Notebook on an antibody Fv against a DUF6482 family protein

The target was a DUF6482 family protein from Pseudomonas aeruginosa, possibly only one domain of it. The binder was an antibody Fv, a heavy-chain variable domain paired with a light-chain one. Structures and binding outcomes alike were computed, by scoring modelled interfaces, and nothing was measured, so whether any of these designs really binds is unknown. Residues are numbered sequentially along each chain as shown.

Target: MNMQDLAGRVQAGHIDALHLVSLEGGIYVLEAQMGGRAYPVEDDLGQPVSLRSVEHARQVLRGLDRVPVSLVS

Starting design, heavy chain and light chain: VH: QVQLVQSGAEVKKPGSSVKVSCKASGGIFSKGLISWVRQAPGQGLEWMGGILLFNDTTNYAQKFQGRVTITADESTSTAYMELSSLRSEDTAVYYCARREYYRFRTGSSYWGRGTLVTVSS VL: DIQMTQSPSTLSASVGDRVTITCRASEGIYNILAWYQQKPGKAPKLLIYKASSLQSGVPSRFSGSRSGTEFTLTISSLQPDDFATYYCQQKYSESSTFGGGTKVEIK

Modelled complex:
């Protein structure tokens, strides 16, 4: 799902959690948990949204505060 | 599933550069991260840097900043690590390792067999 | 860079022993730590990710735990296949780092 879809689904209460997944070397990707399944969060080009730090992730995810965010690796 | 095939051993003179390749097969090349780790004879593992393949985002260990360049070529499914201004202490086995985007929750980790680079005068 | 202080550097043990290896991070890294096993002439093999999650195909005698910035790899009953060198790696920061390694040798 893209960031716009994610925002709408968060507002609709469909998103159970967001997972910030560490790949390596401070590179993180975002994953949405919905209906017991995991969905990559992507940009408009279908590429995974990548984040450079936990702090950067919190900044990007402002406005989605009603959903818990967990670190995974 | 994923296999990483590295280029062959190299012997280099001090002050030169080396470029090691890592060809990935299996999976979708762009949906992963490749990192480079070296190990000098009798020594521990040393992280050099990594590249996120779908957008070429790179991070380097501070020790190697300015000497290492990590690149990737999607058309050949190959990542490269180039180390410049070689010294004898750069003699090591150089490994590439891959994390897949689809499997990052399972801790997927695939490793090449390593490439010996020997730096001698 | 975040330093990973691994101890001990060498450990002599017998088959059946409980083995404990420790890594301490110089600053907070959450649970973004992996444990690897390496045998001579081979690439490292992932054992544990997320500090405590067992990689598929790894025997259940391996376990990982975290207390603050201190991380522990435990082998509950050492087997002949477990004589190897072990490394921790933090994957949290832009400059990832390994611990110095622990060589587990036969007593």
């Amino acid at each position: 799902m893209n960031m716009q879809d994610l925002a709408g689904r968060v507002q609709a209460g469909h998103i159970d959690a967001l997972h910030l997944v560490s790949l390596e070397g401070g590179i993180y990707v975002l994953e949405a948990q919905m209906g017991g399944r995991a969905y990559p969060v992507e940009d408009d080009l279908g590429q995974p949204v990548s984040l450079r730090s936990v702090e950067h992730a919190r900044q990007v995810l402002r406005g989605l505060d009603r959903v818990p965010v967990s670190l995974v690796s | 599933q994923v296999q990483l095939v590295q280029s062959g051993a190299e012997v280099k003179k001090p002050g030169s550069s080396v470029k090691v390749s890592c060809k990935a097969s299996g999976g979708i090349f762009s949906k992963g991260l490749i990192s480079w780790v070296r190990q000098a004879p009798g020594q521990g593992l040393e992280w050099m840097g990594g590249i996120l393949l779908f957008n070429d985002t790179t991070n380097y260990a501070q020790k190697f900043q300015g000497r290492v360049t990590i690149t990737a070529d999607e058309s050949t499914s190959t990542a490269y690590m180039e180390l410049s201004s070689l010294r004898s202490e750069d003699t090591a086995v150089y490994y590439c390792a891959r994390r897949e985007y689809y499997r990052f929750r399972t801790g997927s980790s695939y490793w090449g067999r390593g490439t010996l680079v020997t730096v001698s005068s | 860079d975040i330093q990973m202080t691994q101890s001990p550097s060498t450990l002599s043990a017998s088959v059946g022993d409980r083995v404990t290896i420790t890594c301490r991070a110089s600053e907070g890294i959450y649970n973004i730590l992996a444990w690897y096993q390496q045998k001579p002439g081979k690439a490292p093999k992932l054992l544990i990710y997320k500090a405590s999650s067992l990689q598929s195909g790894v025997p259940s005698r391996f376990s990982g735990s975290r207390s603050g910035t201190e991380f522990t790899l435990t082998i509950s009953s050492l087997q002949p296949d477990d004589f190897a060198t072990y490394y921790c790696q933090q994957k949290y920061s832009e400059s990832s780092t390994f611990g110095g390694g622990t060589k587990v040798e036969i007593k």

In the starting model, both chains sat on the target's strands around V21 to V29 and the loops at Q47 to R52. Heavy-chain L33 and L52 covered target I27, while heavy-chain R99 lay on target L23 and hydrogen-bonded to its backbone. Target E24 took hydrogen bonds with heavy-chain S35 and W47 and light-chain Q89. Salt bridges joined heavy-chain R105 to target E31 and light-chain E94 to target R52. Light-chain Y30 and I32 rested on target L71, and light-chain K50 on V72 and S73. Each mutant below was built on the working design, the best binder so far, and compared with it.

For this binder, light-chain Y92H was predicted to be binding-neutral, and the working design was kept. Y92 had made a backbone hydrogen bond to target Y28, and H92 still hydrogen-bonded to that residue. Heavy-chain L33 lost its packing on target I27. Histidine is also a polar aromatic, which may be why the swap was tolerated.

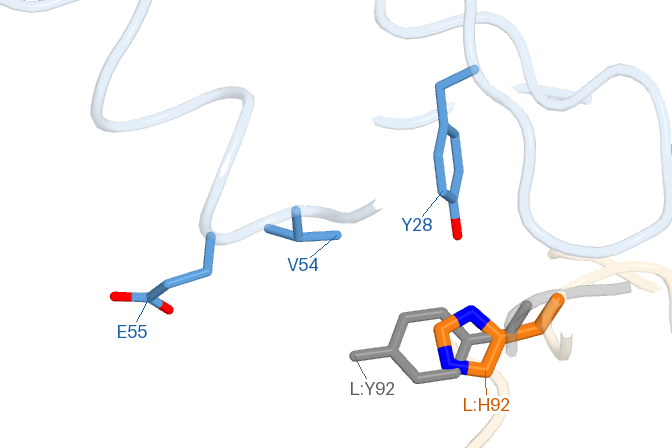
Light-chain Y92H near target Y28, V54 and E55, with the old side chain in gray, the new one in orange and the target's residues in blue. These views use one predicted model apiece and draw its polar contacts as dashes; the text follows the consensus of the predictions, so the two can differ.

Taken on its own, light-chain K91S was predicted to disfavor binding, so it was not carried forward. K91 had lain against target E24 and made a backbone hydrogen bond to S22. The model gave no reliable placement for S91. Serine is short and uncharged, so it probably could not replace lysine beside an acidic residue.

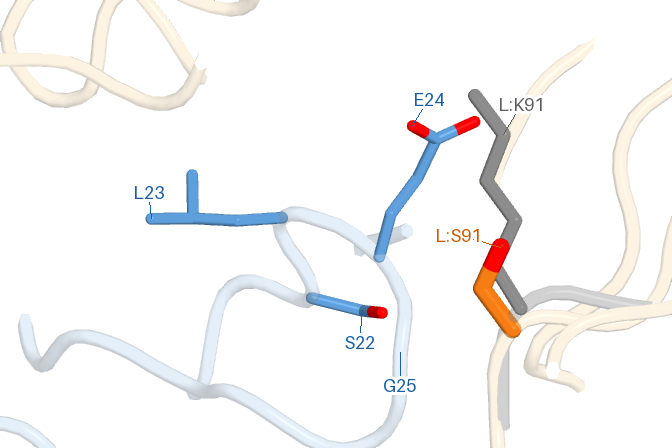
Light-chain K91S near target S22, L23, E24 and G25.

Carrying heavy-chain L52R and F104E, the binder was predicted to bind far worse than the working design, which stayed as it was. L52 had covered target I27 and F104 had rested on E31; neither new side chain could be placed reliably. Both swaps put a charge where a greasy side chain had been, a likely cost, but the pair does not show which did more harm.

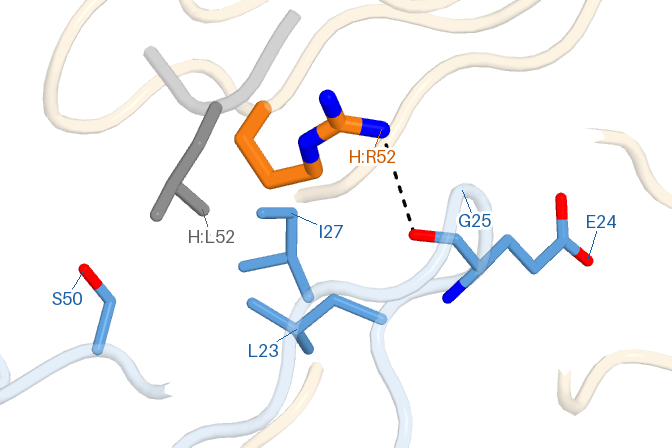
Heavy-chain L52R near target L23, E24, G25, I27 and S50.

For this binder, light-chain S93Y was predicted to hinder binding, and it was dropped. S93 had joined target G26 through a hydrogen bond between the two backbones, and the model could not settle where Y93 would go. Tyrosine is far larger than serine, so crowding is the likely reason.

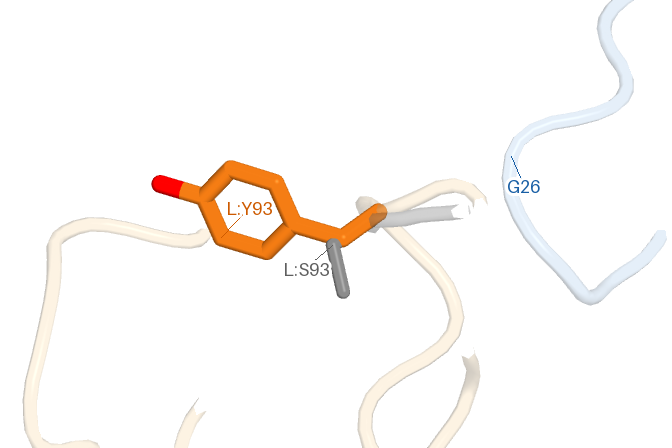
Light-chain S93Y near target G26.

Taken as a pair, light-chain Y30W and E94L were predicted to disfavor binding, and the working design was retained. Y30 had packed on target L71, and E94 had formed a salt bridge with R52. Neither replacement had a dependable position in the model. Leucine carries no charge and cannot form that salt bridge, which may have contributed, though W30 changed at the same time.

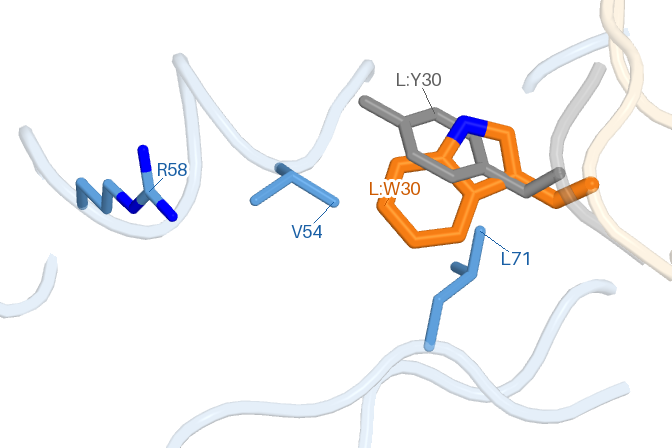
Light-chain Y30W near target V54, R58 and L71.

Carrying heavy-chain L33G and F104Y, the binder was predicted to bind worse than the working design, so neither swap was kept. L33 had packed on target I27 and F104 on E31, and the contacts of the new residues could not be modelled with any certainty. Glycine has no side chain to cover I27, a plausible loss, but the effect of Y104 was not separated from it.

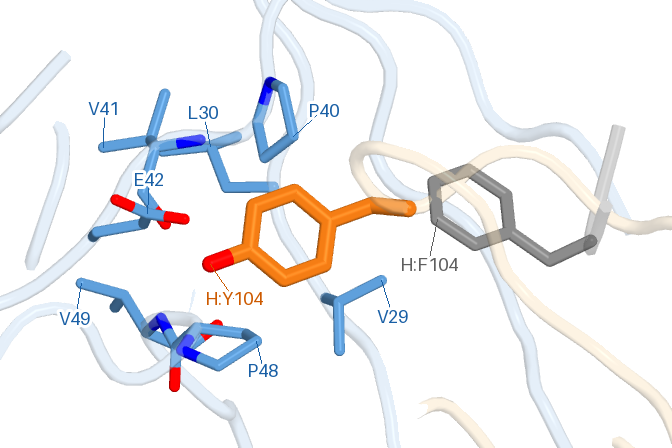
Heavy-chain F104Y laid onto the earlier design's pose, near target V29, L30, P40, V41, E42, P48 and V49.

For this binder, heavy-chain T58I with R99V was predicted to help binding, and the pair became the new working design. T58 had made no steady contact; I58 made a backbone hydrogen bond to target R52. R99 had both packed on target L23 and hydrogen-bonded to its backbone, and V99 kept only the packing. Light-chain K91 gained a salt bridge with target E24 and a backbone-to-backbone hydrogen bond with G25. Valine is uncharged and greasy, which may suit L23 better, though the pair leaves the credit undivided.

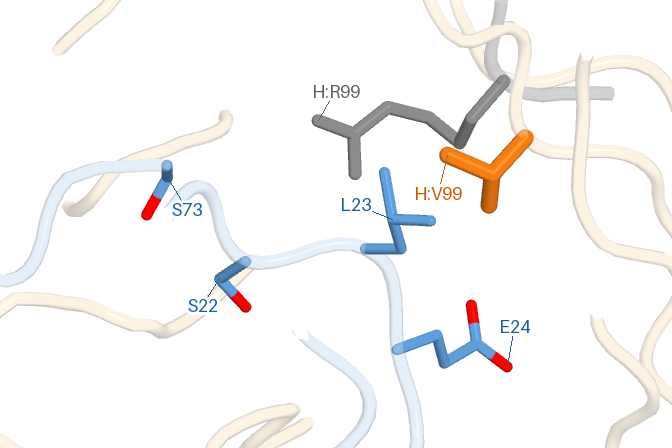
Heavy-chain R99V near target S22, L23, E24 and S73.

Taken on its own, heavy-chain T57F was predicted to be binding-neutral, and the working design did not change. In that design T57 packed on target I27 and R52 and hydrogen-bonded to S50. F57 lost the hydrogen bond and the contact with I27 but lay across S50, L51 and R52. The larger ring's new packing may have offset what was lost.

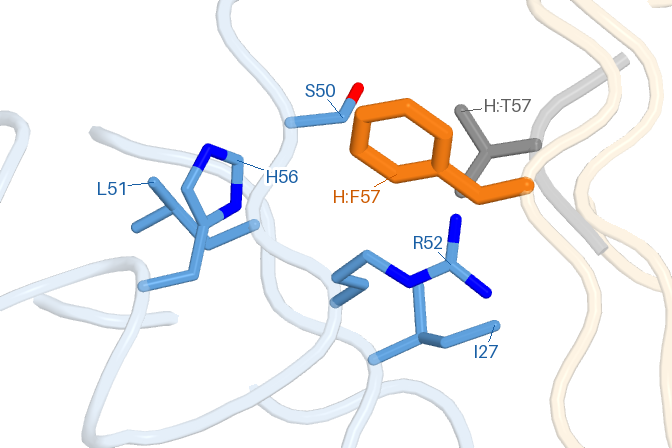
Heavy-chain T57F near target I27, S50, L51, R52 and H56.

Carrying heavy-chain N55D and V99R, the binder was predicted to bind worse than the working design, and both swaps were set aside. D55 kept the hydrogen bond to target S50. R99 packed on target L23 and hydrogen-bonded to the backbones of S22 and L23, and heavy-chain F104 gained packing on V29. Light-chain K91 gained a backbone hydrogen bond to S22 but lost its salt bridge with E24 and its bond with G25, and heavy-chain L33 came off L23. Placing arginine's charge against greasy L23 may have cost more than its hydrogen bonds returned, though D55 could also have played a part.

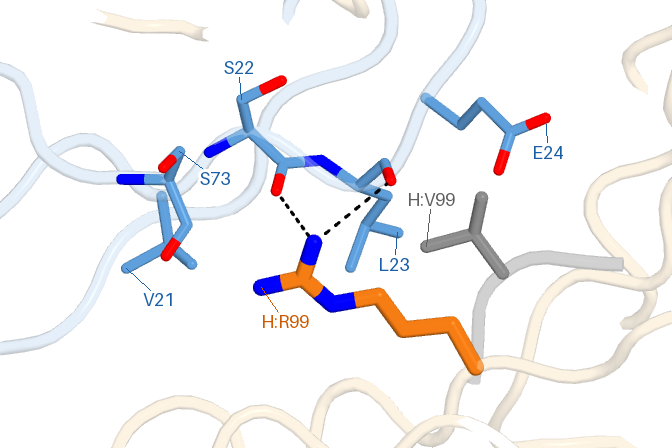
Heavy-chain V99R near target V21, S22, L23, E24 and S73.

For this binder, light-chain E94S was predicted to be binding-neutral, so the working design stood. There, E94 no longer paired with target R52 and only packed on S53. S94 came loosely near G25, G26 and R52. With no salt bridge left to break, the swap probably had little to lose.

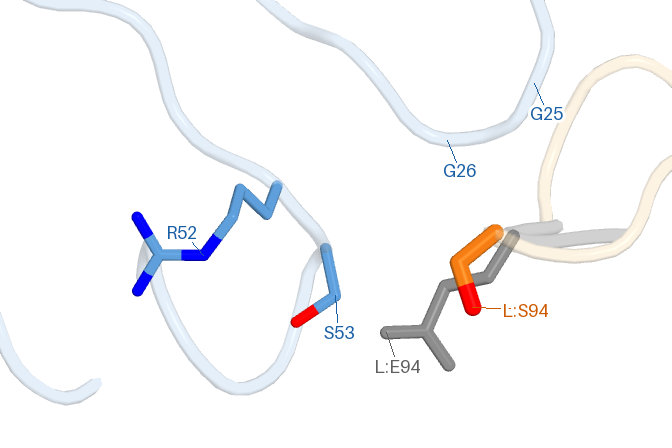
Light-chain E94S near target G25, G26, R52 and S53.

Taken as a pair, light-chain Q89R and Y92F were predicted to disfavor binding strongly, and neither was carried forward. Q89 had hydrogen-bonded to target E24; R89 packed on it and formed a salt bridge. F92 kept the backbone hydrogen bond to Y28 but lost Y92's packing on V54 and L71. Light-chain K91 gained a backbone hydrogen bond to S22, and heavy-chain F54 gained packing on S50. Meanwhile, heavy-chain L33, V99 and Y101 lost packing on I27, L23 and V29. The bulkier, charged arginine may have disturbed its surroundings, but the two swaps cannot be told apart.

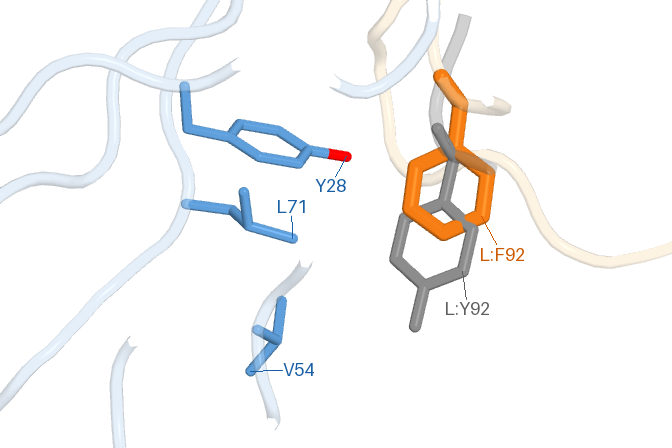
Light-chain Y92F near target Y28, V54 and L71.

Carrying heavy-chain T57N and Y101F, the binder was predicted to bind worse than the working design, which was kept. N57 held the hydrogen bond to target S50 but lost the packing on I27 and R52. Y101 had packed on L23, V29 and P48 and hydrogen-bonded to E31; F101 kept only L23 and P48. Light-chain Q89 also lost its hydrogen bond to E24. Phenylalanine lacks the hydroxyl needed to bond with E31, but the pair does not show how much that mattered.

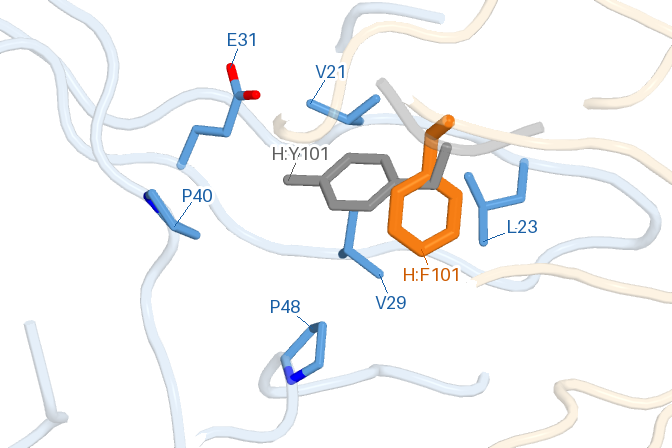
Heavy-chain Y101F near target V21, L23, V29, E31, P40 and P48.

For this binder, heavy-chain T57Q with Y101I was predicted to be binding-neutral, and the working design remained in place. Q57 kept the packing on target I27 and the hydrogen bond to S50, but not the contact with R52. I101, like F101 before it, kept L23 and P48 and gave up V29 and E31. Heavy-chain V99 came off L23 and light-chain K91 lost its salt bridge with E24, while light-chain K50 gained packing on V72. Isoleucine is greasy enough to hold the packing on L23 and P48, which may have limited the damage.

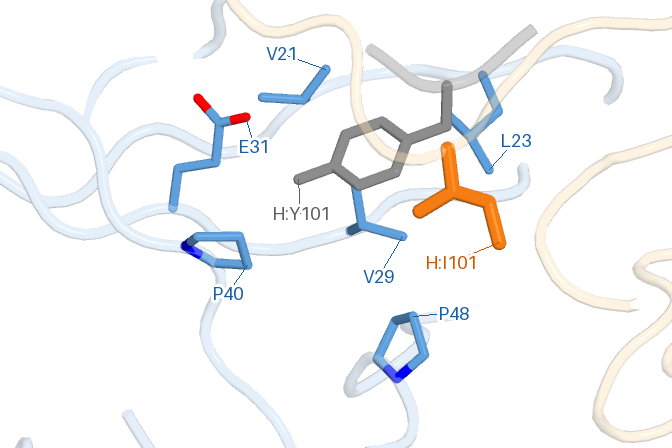
Heavy-chain Y101I near target V21, L23, V29, E31, P40 and P48.

Taken as a pair, heavy-chain L52R and light-chain Y92D were predicted to disfavor binding strongly, and both were rejected. R52 hydrogen-bonded to the backbones of target L23 and E24 and packed on L23 and I27. D92 hydrogen-bonded to Y28 and, backbone to backbone, to G26, but lost the packing on V54 and L71. The whole binder shifted, taking heavy-chain L33 off L23 and I27 and breaking heavy-chain W47's hydrogen bond to E24. Bringing two charges into a largely greasy setting may have driven this, with the blame shared between them.

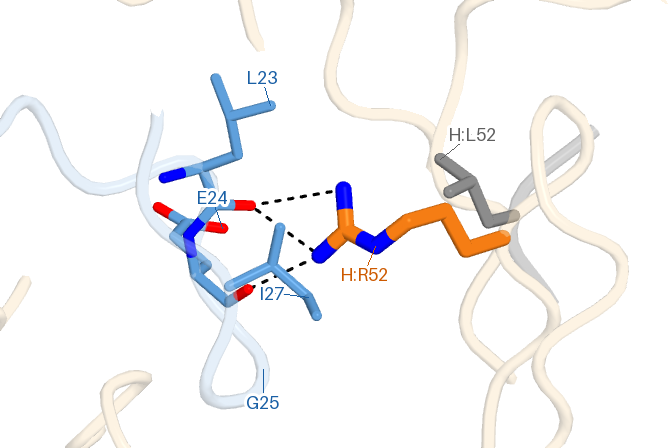
Heavy-chain L52R near target L23, E24, G25 and I27, with the old binder laid onto the new pose.

Carrying light-chain S93N, the binder was predicted to bind better than the working design and took its place. N93 kept the backbone-to-backbone hydrogen bond with target G26. Nearby, light-chain S96 gained a hydrogen bond to the backbone of G25 and heavy-chain N59 gained packing on I27, while light-chain K91 lost its backbone bond with G25. Asparagine is polar and only modestly larger than serine, so it probably fitted without crowding; its own contact does not explain the gain.

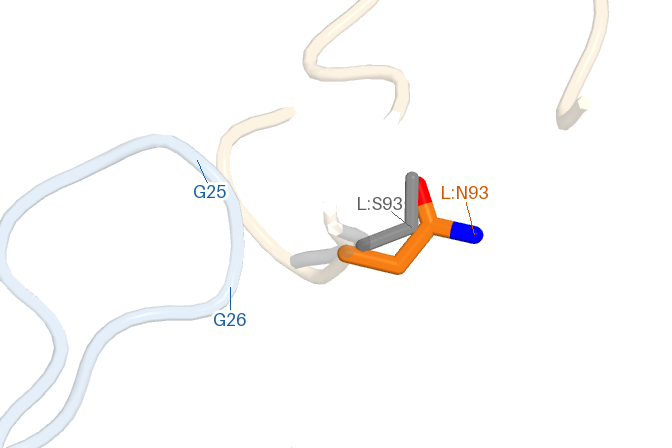
Light-chain S93N near target G25 and G26.

For this binder, heavy-chain L33P with light-chain Y30V was predicted to hinder binding, and the working design held. L33 had packed on target L23, E24 and I27, and P33 kept only L23. V30 met L71 far more loosely than Y30 had. Heavy-chain F54 and T57 gained packing on Q47 and I27, but I58 lost its backbone bond to R52, N59 its packing on I27, and light-chain K91 its salt bridge with E24. Both new side chains are smaller and may have covered less of the target, with neither effect isolated.

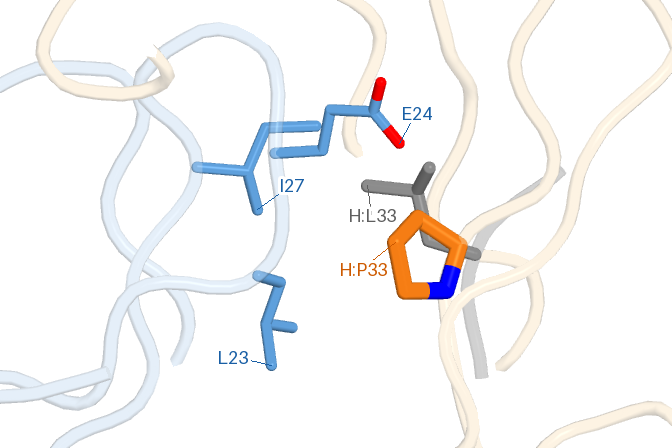
Heavy-chain L33P near target L23, E24 and I27.

Taken as a pair, light-chain Y30D and N31D were predicted to favor binding, and they were carried into the working design. D30 still packed on target L71. N31 had been only loosely near S73, and D31 was only loosely near L71. Elsewhere, heavy-chain F54 and Y101 gained packing on V29 and V21, and light-chain K50 on V72, while light-chain I32 lost Y28. The contacts of the two aspartates do not explain the gain.

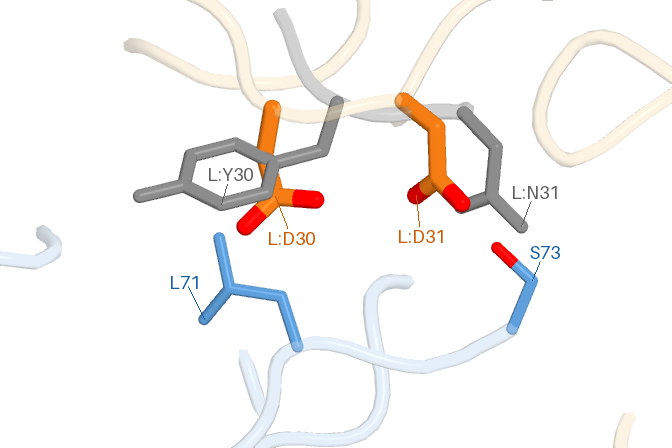
Light-chain Y30D and N31D near target L71 and S73.

Carrying heavy-chain R105Y and G107S, the binder was predicted to bind like the working design, so the swaps were not adopted. R105 had paired with target E31 in the starting model, but in the working design neither it nor G107 had a steady contact, and the replacements made none either. With no contact to lose, little change would be expected.

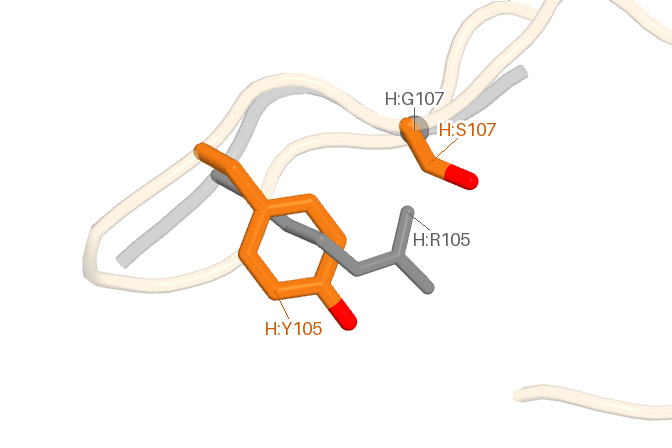
Heavy-chain R105Y and G107S, with no target residue close enough to be drawn.

The best design overall carried heavy-chain T58I and R99V and light-chain Y30D, N31D and S93N. It was predicted to bind far better than the starting design, and its interface was modelled with confidence.

Final design, heavy chain and light chain: VH: QVQLVQSGAEVKKPGSSVKVSCKASGGIFSKGLISWVRQAPGQGLEWMGGILLFNDTINYAQKFQGRVTITADESTSTAYMELSSLRSEDTAVYYCARVEYYRFRTGSSYWGRGTLVTVSS VL: DIQMTQSPSTLSASVGDRVTITCRASEGIDDILAWYQQKPGKAPKLLIYKASSLQSGVPSRFSGSRSGTEFTLTISSLQPDDFATYYCQQKYNESSTFGGGTKVEIK

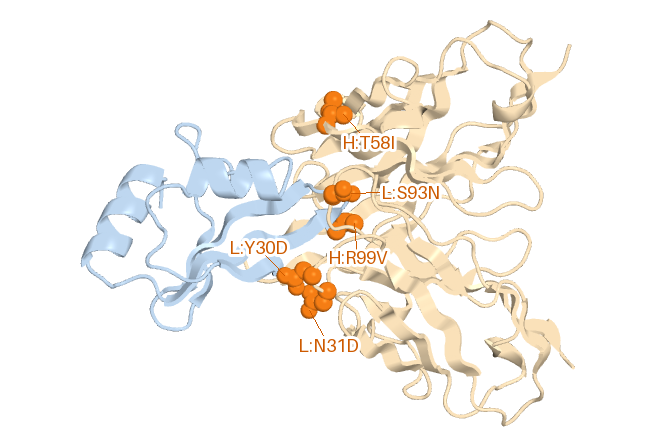
The whole final complex, with the target in pale blue, the binder in pale orange and the side chains that differ from the start as orange spheres.

What the predictions favor is a greasy heavy-chain center ringed by polar contacts. Heavy-chain L33 and L52 cover target I27, and L33 also reaches L23. Glycine and proline at 33 and arginine at 52 all appeared in losing mutants, though always with a second swap. At heavy-chain 99, valine over target L23 looked better than arginine in both directions, again with companions. Arginine's additional hydrogen bonds did not rescue the mutants at 52 or 99, so a longer list of contacts is no guarantee.

Target E24 wants polar or positive partners. Light-chain K91 is the best supported, since serine alone was predicted to be worse. Light-chain Q89 and heavy-chain S35 and W47 hydrogen-bond to E24 as well; arginine at 89 fell in a strongly losing pair, and 35 and 47 were never varied. Light-chain 93, beside target G26, favors a small polar residue: asparagine over serine, with bulky tyrosine to be avoided, each tested alone.

Other positions looked more forgiving. Light-chain 92 accepted histidine alone, while phenylalanine and aspartate appeared only in strongly losing pairs. Heavy-chain 57 accepted phenylalanine, and isoleucine at 101 was tolerated alongside glutamine at 57. Light-chain 94 accepted serine once its salt bridge was gone. Aspartates at light-chain 30 and 31 were favored together, for reasons the contacts leave open. The main things to avoid are charge over I27 and L23, lost greasy cover at heavy-chain 33, and bulk against G26.